A tryptophan on one helix, surrounded by greasy and charged side chains, marks the binding site on this target, the 4'-phosphopantetheinyl transferase Sfp from Streptomyces. The binder is a nanobody with three binding loops, CDR1 to CDR3. Every structure and every verdict on binding here comes from computation, with no measurement behind it.

The target sequence: MSAAAVVGGDPVTGTADVWLLPEHAIDAFAAECGGEGLLSEDERTRMARLLRPADRKRFLARRMLCRFALSARTGRPLGEWRFTIAPHGRPEPEPGTDGLRFSLADTRGLVVCAVTAGRACGIDVEQTSVSAESAHHISRFFASEELLELSALDPDALVARVGELWVLKEAYLKAQGTGLHRSLAGFSFAPRGPTGAGRITVRDSVRPGAWTFELFRPGPDHLVALAVEGDDRAAVRQTWLTGSGKPTDPRRGDGP

The starting nanobody: DVQLVESGGGLVQPGGSLRLSCAASGRAFIGRTMGWFRQAPGKEREFVVAINFLGSTDDAVSLEGRFTISRDNAKNTVYLQINSLRPEDTAVYYCASSFSRSLSGAGLEDSYEYWGQGTLVTVSS

Predicted starting complex, target first:
């Protein structure tokens, strides 16, 4: 068993923890976690440069949520986590995070964080409102195999599928740490059947490797994709943070 | 070689409307989240609104109701429609291009790689 597998008394090595923080719960969650007092000096300086309360709120939410998610997995105090700030403003873990990997994403209404042990991960969240015009334009940047799938879909199914491919591609690229350096046409997700059932797979000749994916709708306005390194499908534990001032049990899939 | 060029600023009356444009080179636009920021005289630059390549927008638009972002992906152009203008909207408005394709962190200046030189909007008092 890895060191991460002994935390909490249960074997958790194969589990991806997904934490969902709705925007309306941020103030209560941040207060429960200790608020600004847990931020590093650098983080407080960067937050002070954000003049709008909503922007400060989101900044705080991201920095508290990653600390909370890592602490929930390990039992370490919230104040022990150290992060560096990448040039694009994302928090990145300092070396020596006990073999843990995490990924953050946020969009209007929702902040999400994924934590895995020993397996690279990426998470992304997208709003479900996509115009047909945007969907058609964006699809031109997808792989040929994906364009073939899209060409067989009626207009509403095409729009929905473009949203799925977008968020899957973003989660995958985040897990690799490659960002905008890779073209969205440079790898392809296999077609999905009419029900959307079955395993999600990627073909990537430039960066071959085994990956598992999850795609889910945590509420009517959002679509989330999770990418996890490895052949074995990770058990996914989803937990909503309700804003009650006390986080819910991470082993339960509580919704909004 | 990378350019973001804002236009459409000027002097307007309170209650009026204005449409700002930002023409971007392809490297600064394709696949990227685009944002608008503003800086009033003597103040720090602040986030206004963002839109990703998929067309999803940041909450800032919903909070004010007066600012609407849109993009024309065929023309590599992003727009900011400002309605019901007020004297406190007087600022230099900047277009910015993100390191990211998503809206994650879109309100943070450090999420943006390229910046335009700005266009001045003056609302008479």
């Amino acid at each position: 068993m890895s060191a991460a597998a002994v935390v909490g008394g249960d074997p958790v090595t194969g589990t991806a923890d997904v934490w969902l923080l709705p925007e309306h719960a941020i103030d209560a969650f941040a207060a429960e976690c200790g608020g600004e007092g847990l931020l590093s000096e650098d983080e407080r300086t960067r937050m002070a440069r954000l003049l709008r309360p909503a922007d400060r709120k989101r900044f705080l939410a991201r920095r508290m949520l990653c600390r909370f998610a890592l602490s929930a997995r390990t039992g370490r105090p919230l104040g022990e986590w150290r992060f560096t700030i990448a040039p694009h403003g994302r928090p990145e873990p300092e070396p020596g995070t006990d073999g843990l990997r995490f990924s953050l994403a946020d969009t209007r209404g929702l902040v999400v964080c994924a934590v895995t042990a020993g397996r690279a991960c990426g998470i992304d969240v997208e709003q479900t409102s996509v115009s047909a015009e945007s969907a058609h334009h964006i699809s031109r940047f997808f792989a040929s195999e994906e364009l073939l799938e899209l060409s067989a879909l009626d207009p509403d199914a095409l729009v929905a599928r473009v949203g799925e491919l977008w968020v899957l591609k973003e989660a995958y690229l985040k897990a690799q740490g490659t960002g905008l350096h890779r073209s969205l046409a440079g790898f392809s997700f296999a077609p999905r059947g009419p029900t959307g059932a079955g395993r999600i797979t990627v073909r990537d000749s430039v960066r071959p490797g085994a990956w598992t994916f999850e795609l889910f709708r945590p509420g009517p306005d959002h679509l989330v994709a999770l990418a996890v390194e490895g052949d074995d499908r990770a058990a996914v534990r989803q937990t909503w943070l309700t804003g009650s001032g006390k986080p819910t049990d991470p082993r339960r899939g509580d919704g909004p | 070689d990378v350019q973001l060029v804002e236009s459409g600023g000027g002097l307007v009356q309170p209650g009026g409307s204005l449409r700002l444009s930002c023409a971007a080179s392809g490297r600064a636009f394709i696949g990227r989240t685009m944002g608008w920021f503003r800086q009033a005289p003597g103040k720090e630059r602040e986030f206004v609104v963002a839109i990703n390549f998929l067309g999803s927008t940041d909450d800032a638009v919903s909070l004010e109701g007066r600012f609407t972002i849109s993009r024309d992906n065929a023309k590599n152009t992003v727009y900011l429609q400002i309605n019901s203008l007020r004297p406190e909207d007087t600022a230099v408005y900047y277009c910015a291009s993100s390191f990211s394709r998503s809206l994650s962190g879109a309100g943070l200046e450090d999420s943006y790689e390229y910046w335009g030189q700005g266009t001045l909007v003056t609302v008479s008092s």

Numbering runs sequentially along each chain, with no antibody scheme. All mutations are in the binder, and each trial is built on and compared with the best design so far.

What does N52Y do in CDR2? Predicted affinity falls sharply. The binder's N52 hydrogen-bonds to the target's E126, and with tyrosine there the complex cannot be modelled reliably. The ring may be too large for a spot that suits a short polar side chain. The starting design stays.

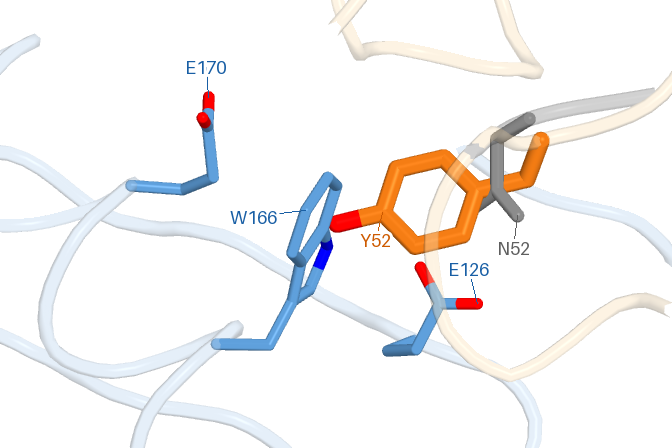
N52Y laid onto the earlier pose near E126, W166 and E170, with the old side chain gray, the new one orange and target residues blue. Each close-up shows one of several predicted models, with close polar atoms joined by dashes; the text goes by what most predictions agree on, which may be fewer bonds.

How do L54F in CDR2 and E109L in CDR3 fare together? They bring a steep fall in predicted affinity and are dropped. L54 nestles against the target's E126, V130, I138 and W166, while E109 forms a salt bridge with the target's R49. The variant has no dependable pose, so added bulk and lost charge remain equally possible causes.

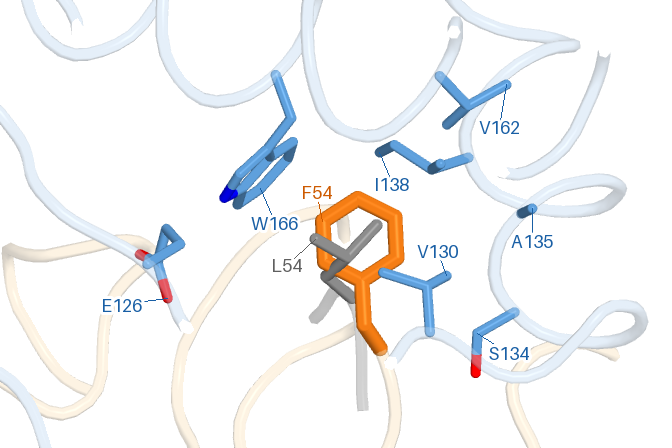
L54F among the target's E126, V130, I138 and W166.

What follows from S56N in CDR2? Predicted affinity rises. Serine hydrogen-bonds only to the target's E126. Asparagine keeps that bond, lies against E126 and Q127, and adds hydrogen bonds to S129 and the Q127 backbone. Its longer amide, both donor and acceptor, seems well matched to this polar stretch. This becomes the best design so far.

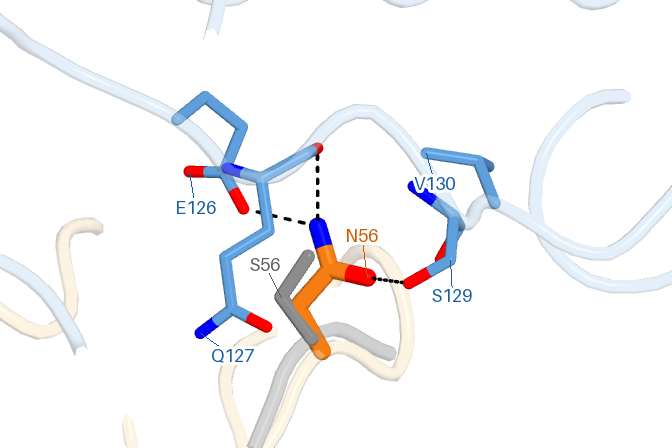
S56N beside the target's E126, Q127 and S129.

What happens with R101I in CDR3? Predicted affinity falls, so arginine stays. R101 lies against the target's W166, E170, L180 and L184, forms a salt bridge with E170, and hydrogen-bonds to the backbone of G179 and R182. Isoleucine touches the same side chains but makes none of those polar links, suggesting that greasy contact alone is insufficient. The binder's N52 and N56 also lose their bonds to the target's E126.

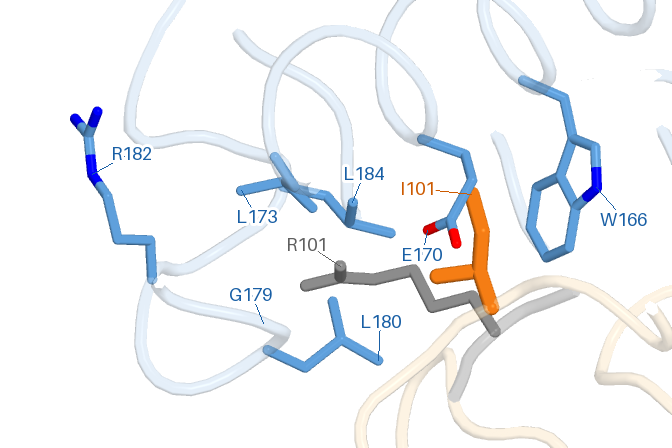
R101I with the target's W166, E170, L180 and L184.

Where does S104V, in CDR3, lead? The result is a large fall in predicted affinity, and the mutation is discarded. The binder's S104 sits against the target's A105 and D106 and hydrogen-bonds to R62 and D106, including the D106 backbone. Valine yields no trustworthy pose. It lacks the hydroxyl, and its branched side chain probably crowds this close approach.

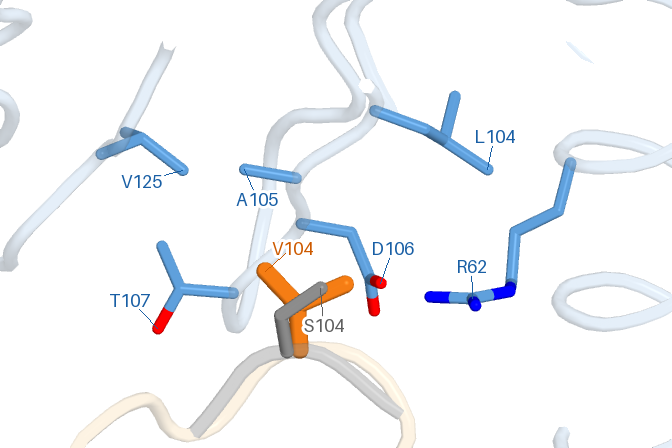
S104V laid onto the earlier pose near the target's R62, A105 and D106.

What comes of pairing G31L in CDR1 with F53Y in CDR2? Predicted affinity rises sharply. G31 only grazes the target's W166, whereas leucine settles against I138, F141, W166 and L184. Y53 keeps the phenylalanine's contacts with the target's I138, F141 and W166. Covering more of this hydrophobic patch is a plausible reason for the gain, though neither mutation is tested alone. Both join N56 in the best design so far.

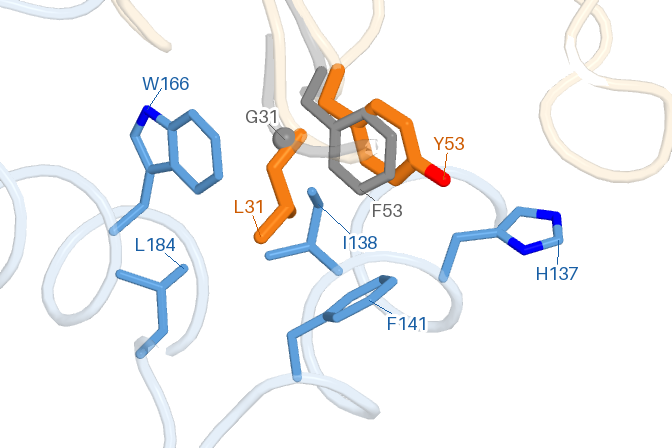
G31L and F53Y at the target's I138, F141, W166 and L184.

How does the design respond to N56F in CDR2 with F99N in CDR3? Its predicted affinity falls, and neither is kept. F56 spreads along the target from E126 to V130 but gives up the asparagine's hydrogen bonds. F99 rests on the target's H88, while N99 merely brushes H88 and L180. Either loss could matter, and broader contact at position 56 does not rescue the pair.

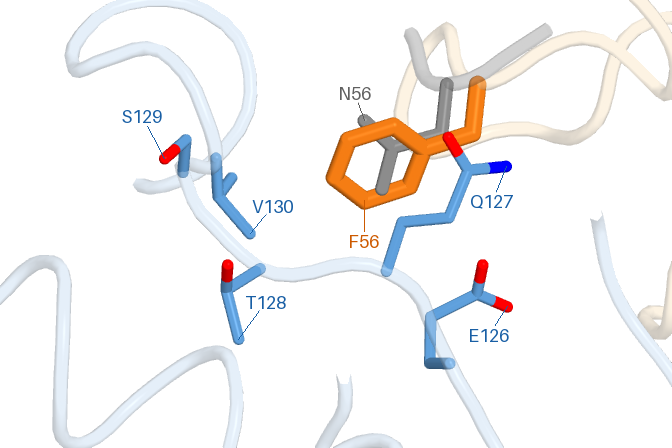
N56F along the target's E126, Q127, T128, S129 and V130.

What about N56G in CDR2 together with D110R in CDR3? Predicted affinity falls, and both are set aside. Glycine loses the bonds to the target's E126 and Q127. D110 forms a salt bridge with the target's R46, whereas R110 lies against R46 and G89, bringing positive charges together. Lost hydrogen bonds and repulsion may both contribute.

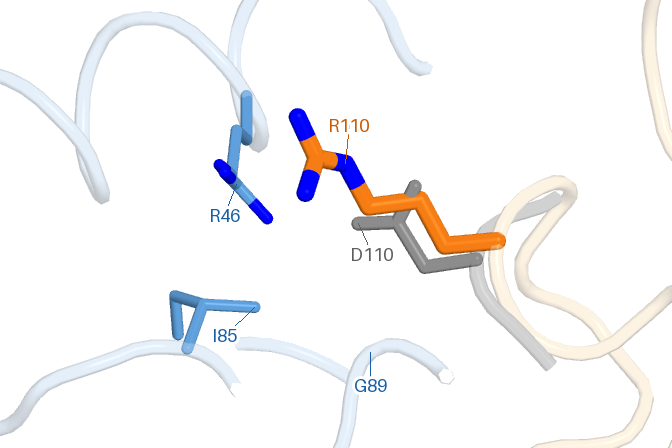
D110R near the target's R46 and G89.

What does L54F in CDR2 do alongside S102D in CDR3? The pair lowers predicted affinity and is not retained. F54 trades contact with the target's W166 for V162 and G163. S102 hydrogen-bonds to the target's D124; aspartate instead puts negative charge near D124 and E170, despite gaining a salt bridge with K174. The binder's S104 also loses hydrogen bonds to the target's R62 and D106. Repulsion is a plausible cause, but the ring may share the blame.

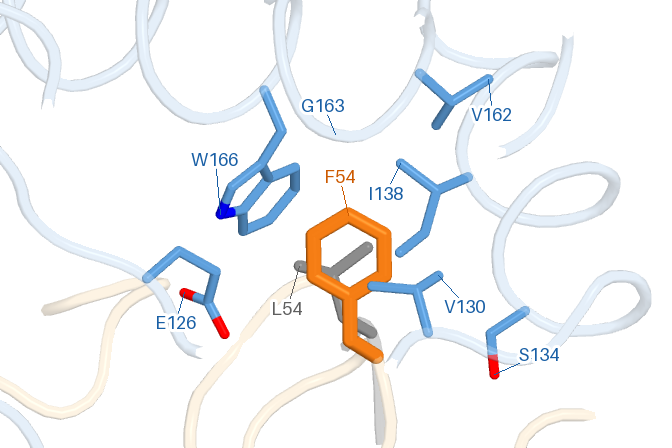
L54F among the target's V130, I138, V162, G163 and W166.

What is the effect of F99R in CDR3? Predicted affinity is essentially unchanged, so F99 remains. Arginine leaves the target's H88 and only skims L180. The ring's contact with H88 therefore seems dispensable, which suggests, without proving, that N56F drove the fall when it was paired with F99N.

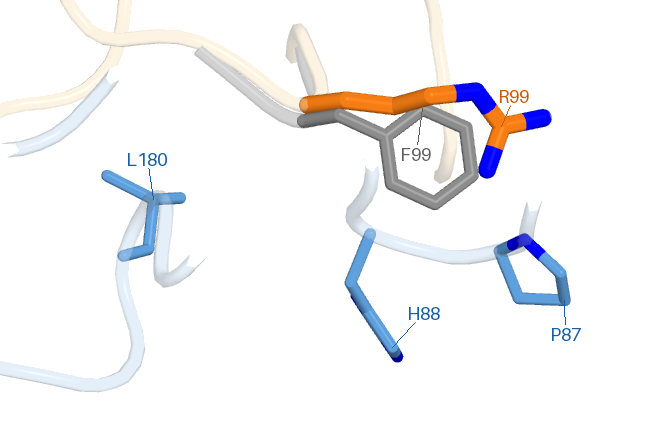
F99R near the target's P87, H88 and L180.

How do D59E in CDR2 and R101S in CDR3 turn out? Predicted affinity falls, and neither goes forward. The binder's D59 forms a salt bridge with the target's R108, which the longer glutamate loses despite its identical charge. S101 still touches the target's W166 and hydrogen-bonds to E170, but gives up the salt bridge and the reach to L180, L184 and the R182 backbone. Side-chain length may matter at both positions.

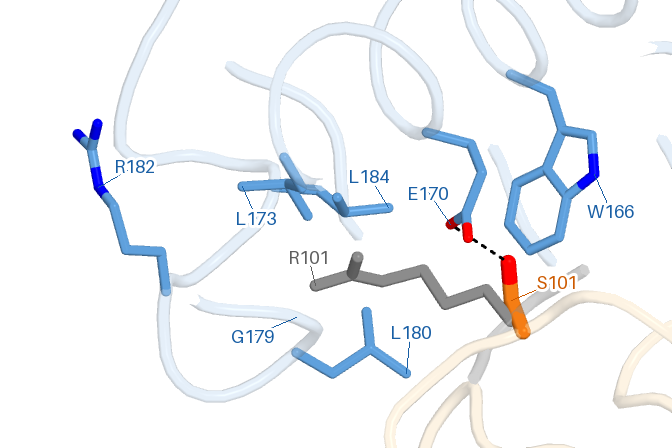
R101S with the target's W166, E170, L180, R182 and L184.

What does G55W bring to CDR2? Predicted affinity falls a long way, so glycine stays. G55 hardly meets the target's S134, while tryptophan leans on both E133 and S134. Elsewhere, the binder's A60, V61 and L108 lose contact with the target's R52, A54 and L50, respectively. The large ring may disturb how the nanobody sits, or the loop may need glycine's flexibility.

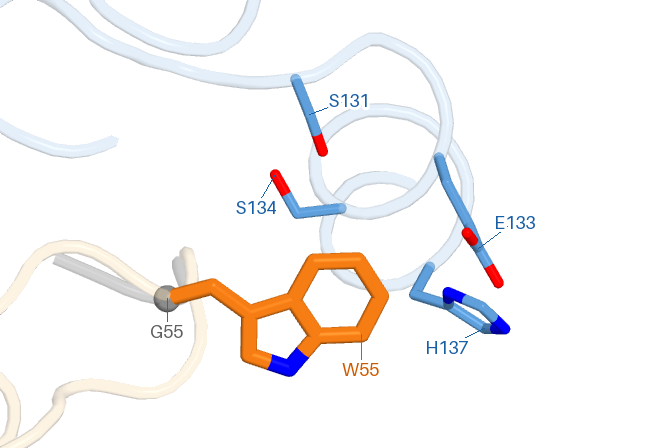
G55W beside the target's E133 and S134.

What happens when Y53F and N56S restore the starting residues in CDR2? Predicted affinity falls, and Y53 and N56 are retained. F53 touches the target's H137, I138 and F141 but no longer W166. S56 keeps the bond to the target's E126 and loses Q127. This agrees with the earlier gain from S56N, and leaves the tyrosine's own contribution unresolved.

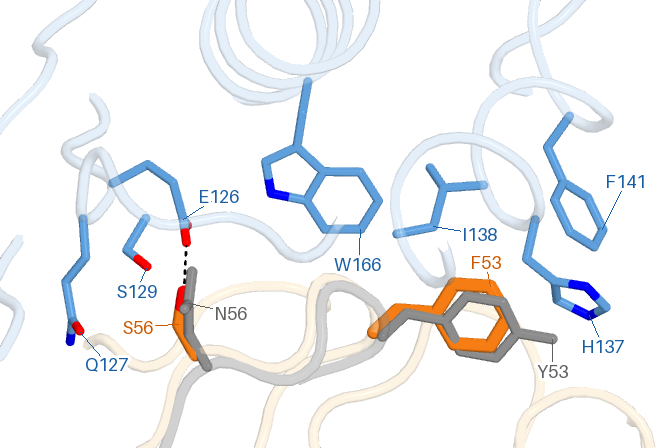
Y53F and N56S with the target's E126, Q127, I138, F141 and W166.

How does R32V in CDR1 fare? There is a large fall in predicted affinity, and arginine is kept. Both side chains touch the target's L180, so the local contacts do not explain it. Over in CDR2, N56 loses its hold on the target's E126 and Q127, hinting that R32 helps position the loops.

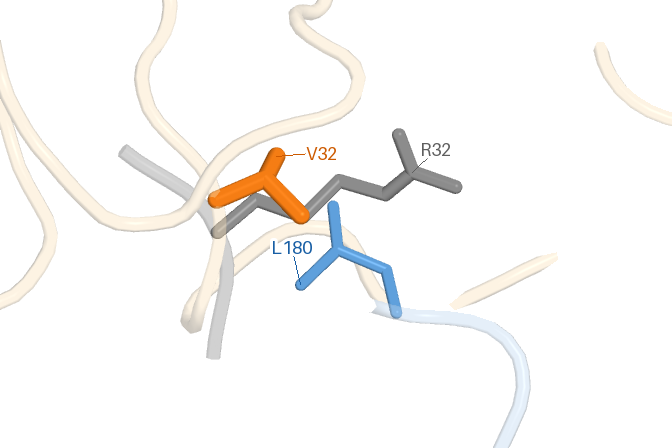
R32V next to the target's L180.

What do S102R and S104N do together in CDR3? Predicted affinity falls, and both serines stay. R102 replaces the hydrogen bond to the target's D124 with salt bridges to D124 and E126, plus bonds to the backbone of D106 and V125. N104, however, loses the serine's hydrogen bonds and only grazes the target's R58, R62 and D106, and the binder shifts its pose. The new charge pairs apparently cannot offset the disruption; R102 alone is untested.

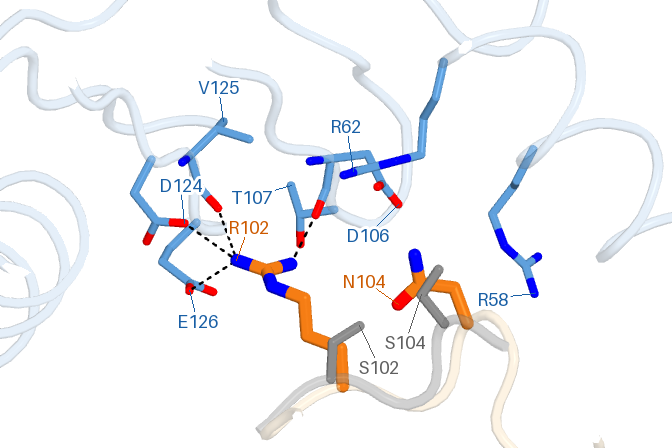
S102R and S104N near the target's R62, D106, D124 and E126, with the old binder laid onto the new pose.

What results from S104I in CDR3? Predicted affinity falls steeply, and the mutation is rejected. Isoleucine cannot reproduce the serine's side-chain bonds to the target's R62 and D106, and no credible pose emerges. Taken with the valine and asparagine variants, this suggests a need for serine's small size as well as its polarity.

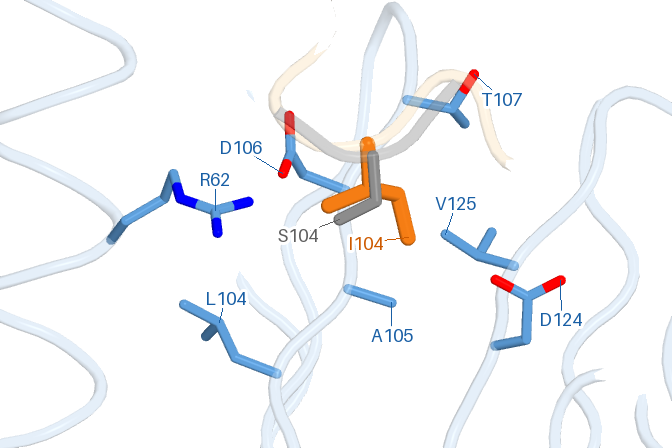
S104I laid onto the earlier pose near the target's R62, A105 and D106.

What does L108M change in CDR3? Predicted affinity holds about level, and leucine remains. The binder's L108 touches the target's L50 and F59, while methionine keeps only F59. This hydrophobic spot seems to allow some variation in shape.

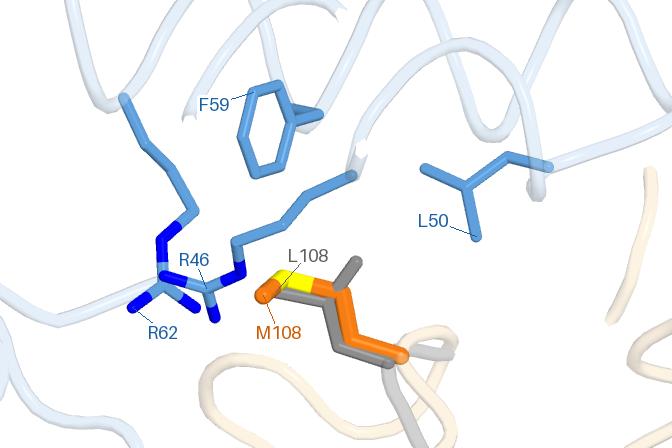
L108M near the target's L50 and F59.

The best design overall carries G31L, F53Y and S56N. Its modelled interface is confident, and its predicted affinity is far above that of the starting nanobody.

The final sequence: DVQLVESGGGLVQPGGSLRLSCAASGRAFILRTMGWFRQAPGKEREFVVAINYLGNTDDAVSLEGRFTISRDNAKNTVYLQINSLRPEDTAVYYCASSFSRSLSGAGLEDSYEYWGQGTLVTVSS

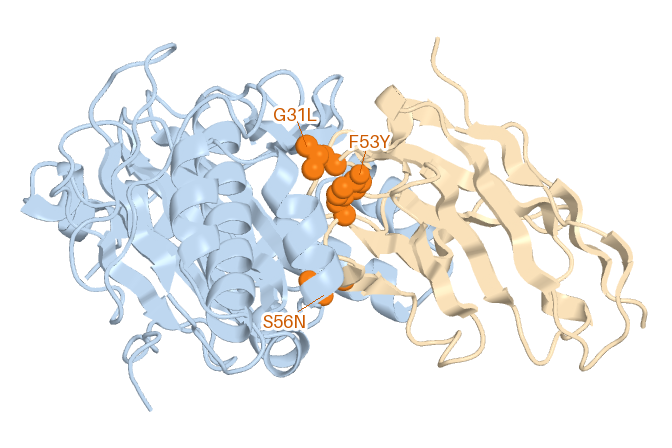
The whole final complex, with the target pale blue, the binder pale orange and the side chains that differ from the start as orange spheres.

Against this target, the predictions favor hydrophobic cover for the patch around W166, I138 and F141, supplied by the binder's L31, Y53 and L54. Beside that patch they favor arginine at binder position 101, whose long chain meets the target's W166, L180 and L184 while its charge pairs with E170.

The target's polar strands suit compact hydrogen-bonding partners: the binder's N52 and N56 at E126, S102 at D124, and especially S104 at D106. The target's R46, R58 and R108 are met by the binder's D110, D58 and D59, although these salt bridges are not tested singly. R32 is worth keeping even though its role is unclear, while binder positions 99 and 108 tolerate the substitutions tried alone there.

The predictions argue against large rings at binder positions 52 and 55, branched hydrophobic residues at 104, and removing the charge at 101. Less firmly, because the evidence comes from paired mutations, they discourage phenylalanine at 54 or 56 and like charges facing the target's R46 or D124.